Student: A phenylalanine lies among the strands of this target, the DUF11 domain-containing protein from Psychrobacter, and a 64-residue minibinder is modelled against it.

The target sequence is: MKFYASTPAKLASKAAIASLMLAGSLSAQAMLPTPAPEMSNPSNAQNAAAMQQGQTNQAGKVTTKTVAALVSVDAQGQPGLKPIDANTRLKKGNVIEYHSYFTNSSQDRMRNMVVTMSIPEEVRLVGKPSPENVYASVDGQNFSHFPLRGRIDGQMQDVPLELYKHLRWNIEGLGKNETAVVKYRAVVR

The starting binder is: MFEKIKKKAEKIAKKFLEELSEEYGLTEEEIKKIKIAWPGINVEYILDDGETGTQEFLIFLKIL

Modelled complex:
């Protein structure tokens, strides 16, 4: 995993596996579970959520967890979310919805929290992220309010979502032990 | 810019995935699922008392 803030952070930070993971600990502890916030998802989420492991190797006041679900349509045409677990086979064209949770684990209110997420290269963004007050970037340096617009062939147009590489939320007023949730969907390439 | 940083981070992450693959015996399909579930996250915060912090998370979704 690799991501950096809008400021050029050092790449020496870390890498991790799953939302509760490891790590950025490029130092190799393979498995670094983080206590889960209360993230039970409706229905069938428990296995996928329980399998997620996250880590930060930097001391800090934010605890995070990310879970993913496969967007599906049942036999009656009703949309649903099926947790991704060890038996889930992901194919090109499958749509994944990511839920990322951020908990203020400090003893004080966070006046402001800026969350920047990179979109994995193996997927492309689809749909509108949540919450709607979201910024996006194609290069990680220039962020503008979603949806991005640009001049393409002399015409102002929506930038194709497949070019989006980062999403950013500004979260204000996150109290002690409160959790913010952000969500986006992506299609497997 | 993010592209150069991202490439370097990808190299580090690839090495880490290879180490996990050996430790847990992961198949190529399992490795792809981990890579797909691997968003990068950076958090910058300001507390009410003015204290600031930055945290970087390298997250994979363990869907084994």
């Amino acid at each position: 995993m690799k991501f950096y803030a809008s400021t050029p952070a050092k790449l020496a930070s870390k890498a991790a596996i799953a939302s509760l993971m490891l790590a950025g600990s490029l130092s190799a502890q393979a498995m670094l579970p983080t206590p889960a916030p209360e993230m039970s998802n409706p229905s069938n989420a428990q296995n996928a959520a329980a399998m997620q492991q996250g880590q930060t190797n930097q001391a800090g006041k934010v605890t995070t967890k990310t879970v993913a679900a496969l967007v599906s349509v049942d036999a009656q045409g009703q949309p649903g979310l099926k947790p991704i677990d060890a038996n889930t086979r992901l194919k090109k064209g499958n749509v994944i919805e990511y839920h990322s949770y951020f908990t203020n684990s400090s003893q004080d209110r966070m006046r402001n929290m800026v969350v920047t997420m990179s979109i994995p290269e193996e997927v492309r963004l689809v749909g509108k992220p949540s919450p709607e007050n979201v910024y996006a970037s194609v290069d990680g340096q220039n962020f503008s309010h979603f949806p991005l617009r640009g001049r393409i062939d002399g015409q102002m147009q929506d930038v194709p979502l497949e070019l989006y590489k980062h999403l950013r939320w500004n979260i204000e007023g996150l109290g002690k032990n409160e959790t913010a949730v952000v969500k986006y969907r992506a299609v497997v390439r | 810019m993010f592209e150069k940083i991202k490439k370097k981070a990808e190299k580090i992450a690839k090495k880490f995935l290879e180490e996990l693959s050996e430790e847990y015996g992961l198949t190529e399909e399992e490795i792809k699922k981990i890579k797909i579930a691997w968003p990068g996250i950076n958090v910058e915060y300001i507390l009410d008392d003015g204290e600031t912090g930055t945290q970087e998370f390298l997250i994979f979704l363990k869907i084994l």

How do they meet?

Tutor: That is target Phe102, covered by binder Ile41 and Val43. The binder's first strand pairs with the target's backbone from Arg109 to Ser118, its second strand lies by target Val62 and Thr66, and it also has a helix. All structures and outcomes here are computed by a model, so they are plausible but unverified by measurement.

Student: If you tried Tyr24Gln and Asn42Arg in the binder, what would you anticipate?

Tutor: A predicted improvement, so this becomes the parent sequence. Arg42, in the first strand, keeps the backbone hydrogen bond to target Thr116 but gives up asparagine's contact with target Tyr4. Gln24, in the helix, only grazes the target. The binder resettles, bringing its Ile63 against target Val188, and neither mutation can be credited alone.

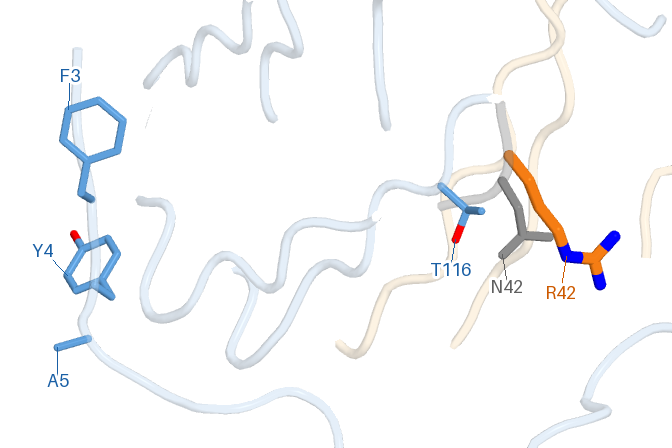
Asn42Arg near target Tyr4 and Thr116, with the old side chain gray, the new one orange and target residues blue. The close-ups each come from a single predicted structure, whose polar contacts are dashed; a bond that most other predictions lack is treated as absent in the text.

Student: I'm deciding whether to order Arg42Trp with Glu51Trp. Better or worse than the parent sequence?

Tutor: Worse, by prediction. Trp42 keeps the backbone bond to target Thr116, while Trp51, in the second strand, loses glutamate's faint contact with target Lys61. Neither large ring finds a surface to cover, and binder Gly40 and Tyr45 each lose a hydrogen bond.

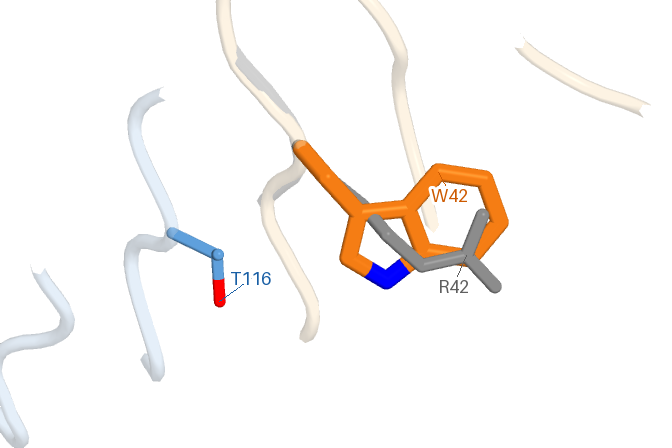
Arg42Trp beside target Thr116.

Student: Summarise the consequence of Leu47Ile with Leu58Asn.

Tutor: Reduced binding in the model. Leu47, ending the first strand, rests on target Ser106 and Met110 and hydrogen-bonds to Arg111. Isoleucine trades these for target Lys61 and Asp108, perhaps because it branches closer to the backbone. Asn58, in the second strand, bonds to target Thr56 in place of a backbone link to Gly54, but the pair still loses ground.

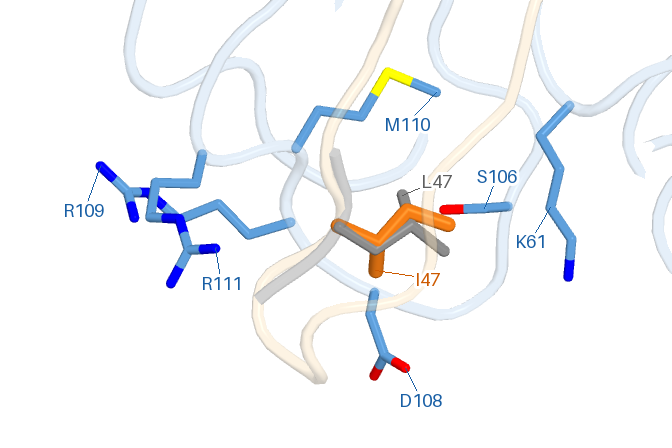
Leu47Ile among target Lys61, Ser106, Asp108, Met110 and Arg111.

Student: Does Phe16Trp with Tyr45Phe gain or lose affinity?

Tutor: Neither; predicted affinity is about unchanged, and the parent sequence stays. Phe45 loses tyrosine's hydrogen bond to the target Lys61 backbone but still covers Lys61, Val62, Met110 and Met113, suggesting that the ring matters more than the hydroxyl. In the helix, Trp16 moves the contact from target Gln52 to Gln53.

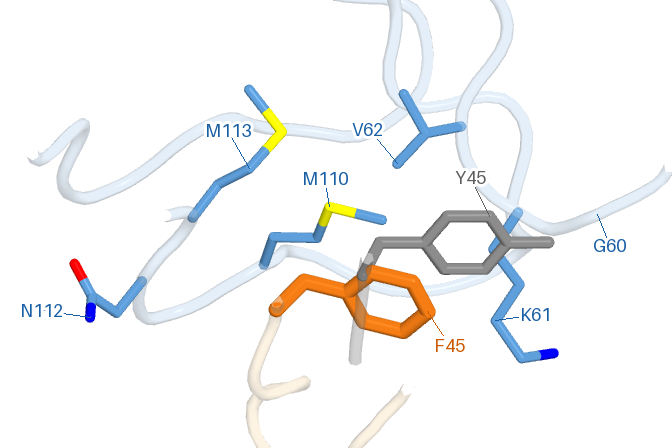
Tyr45Phe with target Lys61, Val62, Met110 and Met113.

Student: What is the expected outcome of Glu51Ala with Lys62Val?

Tutor: Probably improved binding, and both are carried forward. Ala51 drops the faint contact with target Lys61. Val62, in the binder's second strand, exchanges a backbone bond to target Ala50 for a light touch on Leu90. Valine suits strands, which may help, but the contacts themselves don't explain the gain.

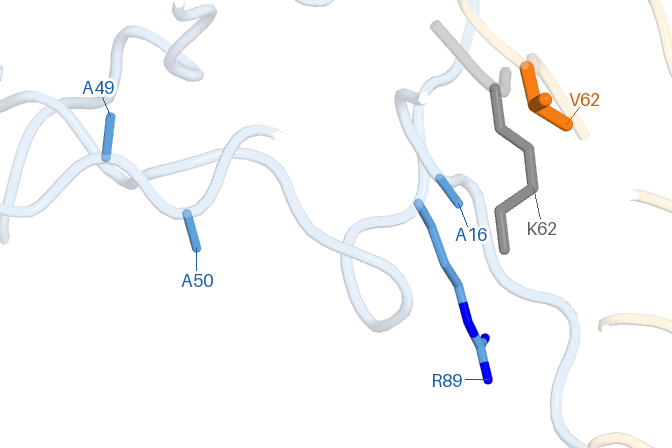
Lys62Val with target Ala16, Ala49, Ala50 and Arg89.

Student: What would you anticipate from Gly40Tyr with Phe57Glu?

Tutor: A predicted decline. Tyr40 preserves the first strand's backbone pairing with target Ser118, but its ring gains no packing. In the second strand, Phe57 lies against target Gln58 and Thr64, and glutamate replaces that with a hydrogen bond to Thr64. Either mutation could be responsible.

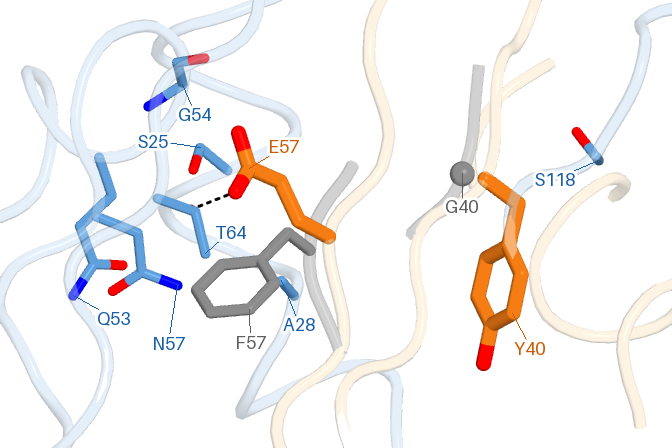
Phe57Glu and Gly40Tyr, with target residues including Asn57, Thr64 and Ser118.

Student: Would Ile46Met with Leu64Ala bind better or worse than the parent sequence?

Tutor: About the same, the model predicts, so neither is kept. Met46 retains the backbone bonds to target Arg111 and Asn112 and also leans on Arg111. At the binder's tail, where leucine only skims target Leu90, Ala64 pairs with that residue's backbone and meets Arg89. The added contacts bring no clear benefit.

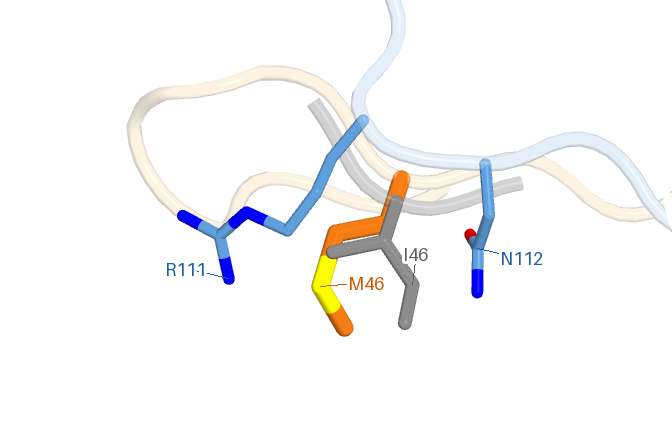
Ile46Met beside target Arg111 and Asn112.

Student: Summarise the effect of Phe2Tyr with Leu58Glu.

Tutor: Binding is predicted to fall. Near the binder's N-terminus, Tyr2 loses phenylalanine's slight contact with target Ser118. Glu58 reaches target Thr56, where leucine has no stable partner. Glutamate is less suited to a strand, which might cost something, though the contacts say little.

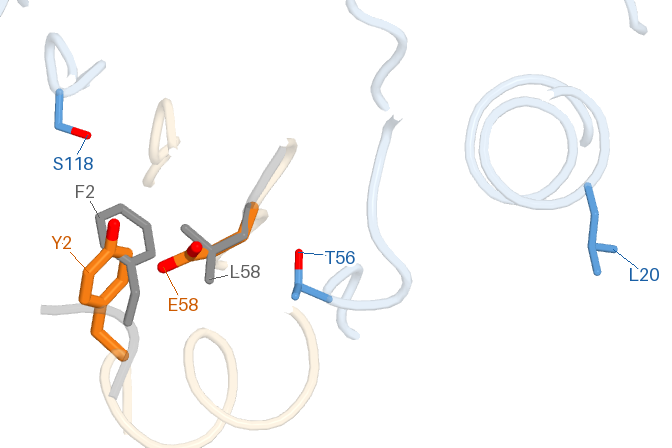
Leu58Glu and Phe2Tyr with target Leu20, Thr56 and Ser118.

Student: Does Leu47Ile with Gly50Pro gain or lose affinity?

Tutor: It loses predicted affinity, and the binder sits differently on the target. Ile47 keeps target Lys61 and Met110 and adds Asp108, while Pro50 loses glycine's slight contact with Arg111. Proline may strain the turn into the second strand. Both designs with Ile47 decline, though each carries another mutation.

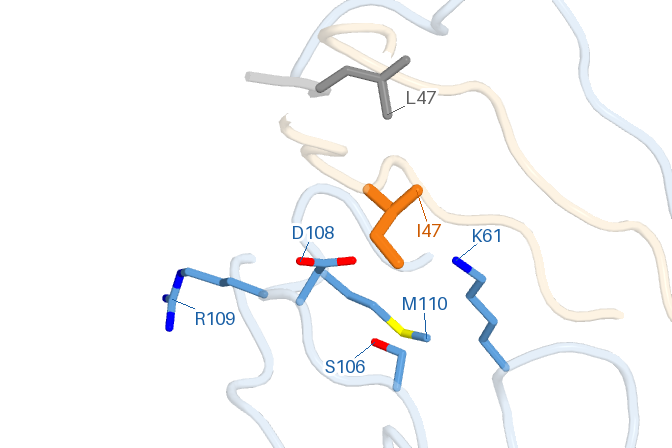
Leu47Ile near target Lys61, Asp108 and Met110, with the old binder laid onto the new pose.

Student: What is expected of Ala9Val with Glu44Lys?

Tutor: Probably diminished binding. Helix position 9 stays clear of the target with either residue, and Lys44 keeps the backbone pairing with target Val114. Reversing the charge may be unfavorable on a target strand that carries Arg111, but no direct repulsion appears.

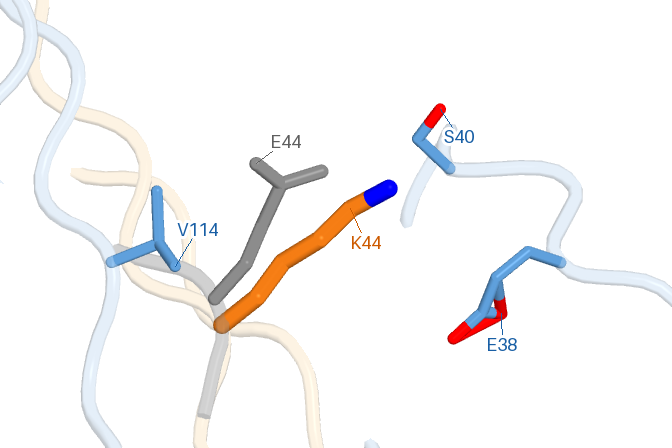
Glu44Lys with target Glu38, Ser40 and Val114.

Student: If you tried Ala37Pro with Tyr45Ile, what would you anticipate?

Tutor: A large predicted decline, and the model can no longer place the binder reliably. In the parent sequence, Ala37 rests on target Pro120 and Glu122, and Tyr45 covers the Val62, Met110 and Met113 patch. Proline removes a backbone hydrogen-bond donor from the first strand, and isoleutine-type branching is a poor substitute for a broad ring. Either could undo the fit.

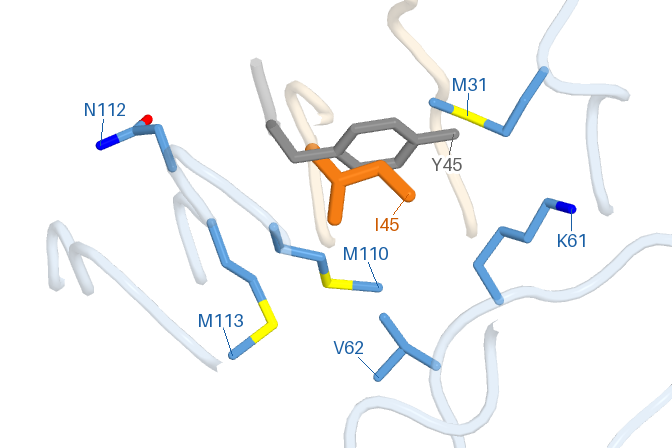
Tyr45Ile with target Lys61, Val62, Met110 and Met113.

Student: Should I order Asp49Asn with Phe57Glu? How does it compare?

Tutor: Binding improves in the model, making this the parent sequence. Asp49, in the loop between the binder's strands, sits near target Asp108, and neutral asparagine plausibly relieves the repulsion. Glu57 again hydrogen-bonds to target Thr64. Since it also appears in the weaker Gly40Tyr design, its partner mutation seems to decide the outcome.

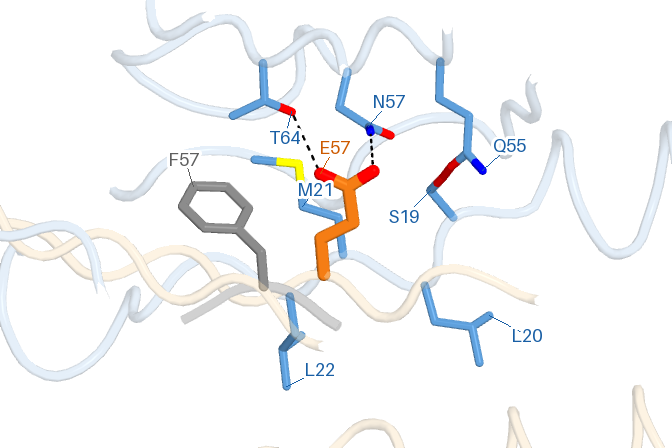
Phe57Glu with target Gln55, Asn57 and Thr64.

Student: Summarise the consequence of Ile36Phe with Ile46His.

Tutor: Reduced binding is predicted. Phe36 only brushes target Glu122, as isoleucine does. His46 keeps the backbone pairing with target Arg111 and Asn112, and adds packing and a hydrogen bond to Arg111. The contacts don't account for the loss; removing two strand-favoring isoleucines may weaken the binder's first strand.

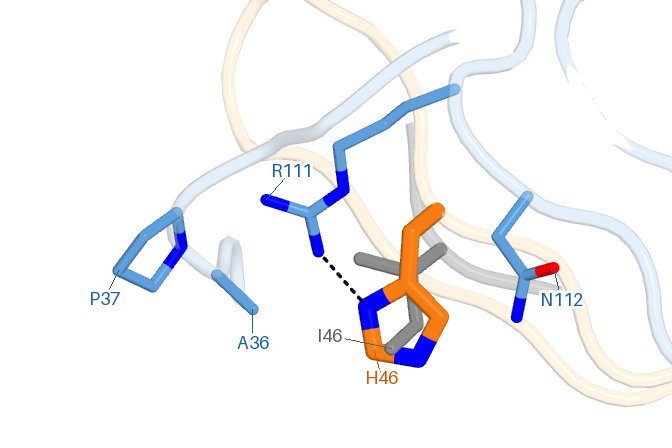
Ile46His near target Arg111 and Asn112.

Student: Does Pro39Thr with Leu64Gln gain or lose affinity?

Tutor: It gains predicted affinity, and both mutations join the parent sequence. Thr39 touches target Tyr98 and Pro120 more lightly than proline, but restores a backbone donor and may regularize the first strand. Gln64 keeps the backbone bond to target Leu90 and adds a hydrogen bond to Arg89. Binder Phe2 also settles onto target Thr116 and His166.

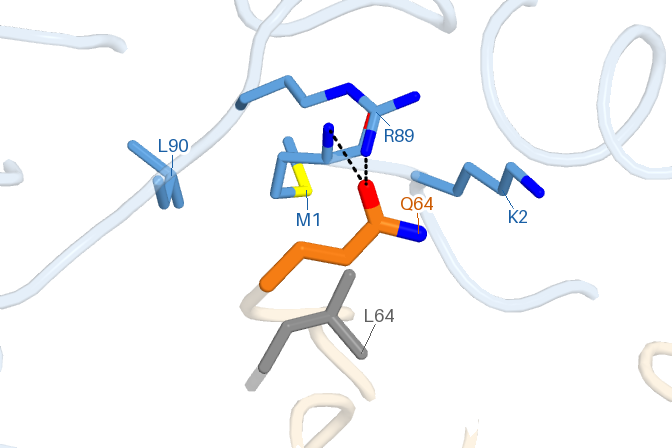
Leu64Gln beside target Arg89 and Leu90.

Student: What is the expected outcome of Tyr45Trp with Val62Arg?

Tutor: Probably unchanged binding, so the parent sequence stands. Trp45 holds target Lys61, Val62 and Met110 but not Met113, consistent with a patch that accepts various aromatic rings. Binder Arg62, like valine, only skims target Leu90.

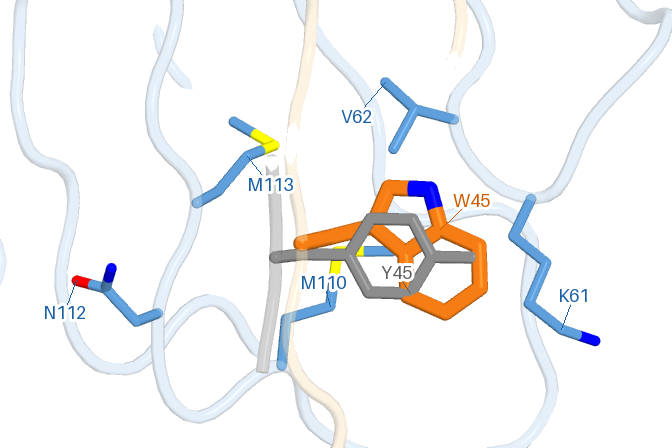
Tyr45Trp among target Lys61, Val62, Met110 and Met113.

Student: What would you anticipate from Phe2Ile with Ala13Ser?

Tutor: A decline in predicted binding. Phe2 lies across target Thr116, Ser118 and His166, and isoleucine holds none of them. Helix position 13 is away from the target either way, though serine may weaken the helix. With the tyrosine design, this hints that position 2 prefers phenylalanine.

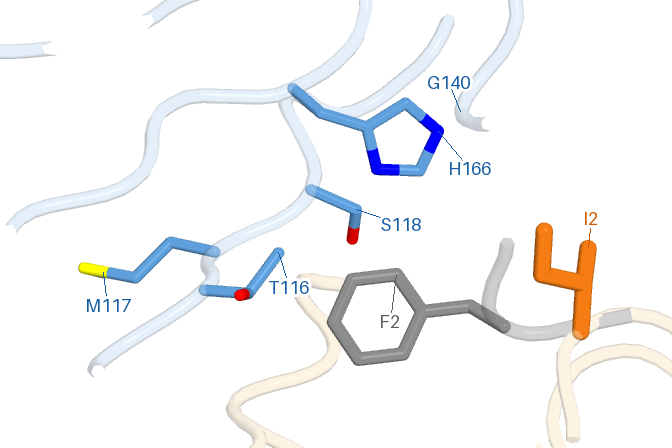
Phe2Ile with target Thr116, Ser118 and His166.

Student: Would Glu19Asp with Phe60Gln bind better or worse?

Tutor: Worse, in the prediction. Helix position 19 has no lasting target contact before or after. Gln60, in the second strand, meets target Met21, where phenylalanine has no firm partner, but binder Phe2 slips from target Thr116 and Val43 from Val115. The mutations may disturb the binder's own fold.

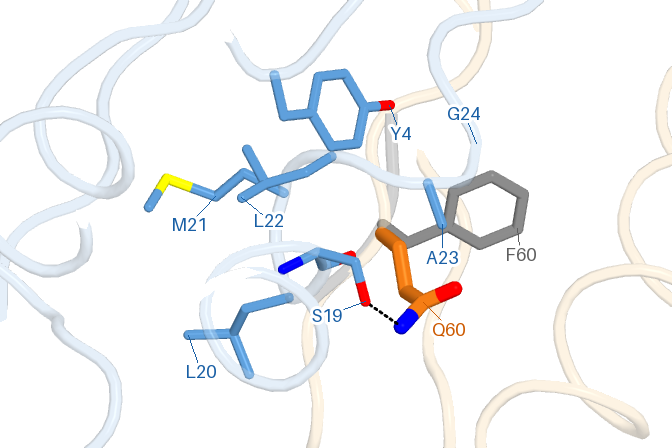
Phe60Gln near target Leu20, Met21 and Leu22.

Student: Summarise the effect of Leu58Phe with Phe60Trp.

Tutor: Reduced binding is expected. Phe58 swaps a glancing contact with target Gln55 for similarly light ones around Gln52 to Gly54, and Trp60 reaches target Leu22. Binder Val43 again loses target Val115, so extra bulk on the second strand may unsettle the central fit.

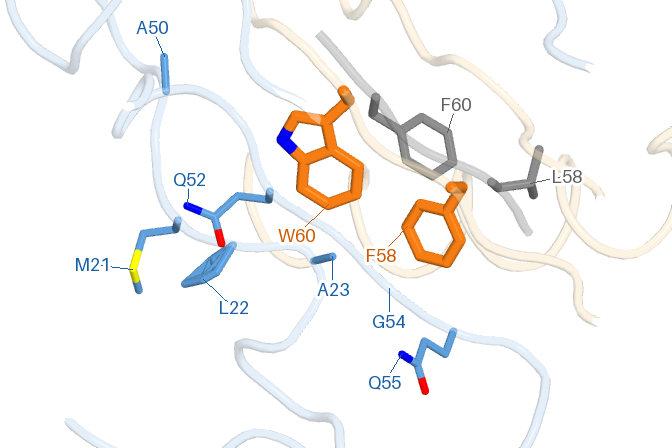
Phe60Trp and Leu58Phe with target Leu22, Gln52, Gly54 and Gln55.

Student: Which design is best overall?

Tutor: The one carrying Tyr24Gln, Pro39Thr, Asn42Arg, Asp49Asn, Glu51Ala, Phe57Glu, Lys62Val and Leu64Gln. It is predicted to bind far better than the start, with a confidently modelled interface.

Its sequence is: MFEKIKKKAEKIAKKFLEELSEEQGLTEEEIKKIKIAWTGIRVEYILDNGATGTQEELIFLVIQ

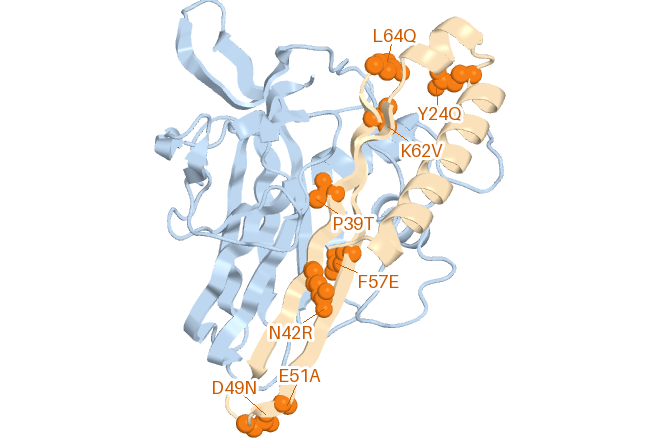
The final complex, target pale blue and binder pale orange, with side chains that differ from the start as orange spheres.

Student: So what does this target want from a binder?

Tutor: The predictions favor a strand whose backbone, at binder positions 40, 42, 44, 46 and 48, pairs with the target from Ser118 to Arg109. Between these sit hydrophobic side chains: Ile41 and Val43 on target Phe102, an aromatic ring at 45 over target Val62 and Met110, and leucine at 47. Binder Phe2 covers target His166, and Ile59, Leu61 and Ile63 extend the nonpolar contact toward target Leu90.

Around that core, they favor complementary polar groups: binder Lys6 with target Glu121, Asp48 with Arg109, Gln55 with the Lys61 and Val62 backbone, Gln64 with Arg89, and a neutral residue at 49 beside Asp108.

They disfavor proline in the binder's strands, isoleucine at 45 or 47, and added bulk at 40, 42, 51, 58 or 60. Those warnings are tentative because the mutations come in pairs, but a new contact alone is repeatedly not enough to improve predicted binding.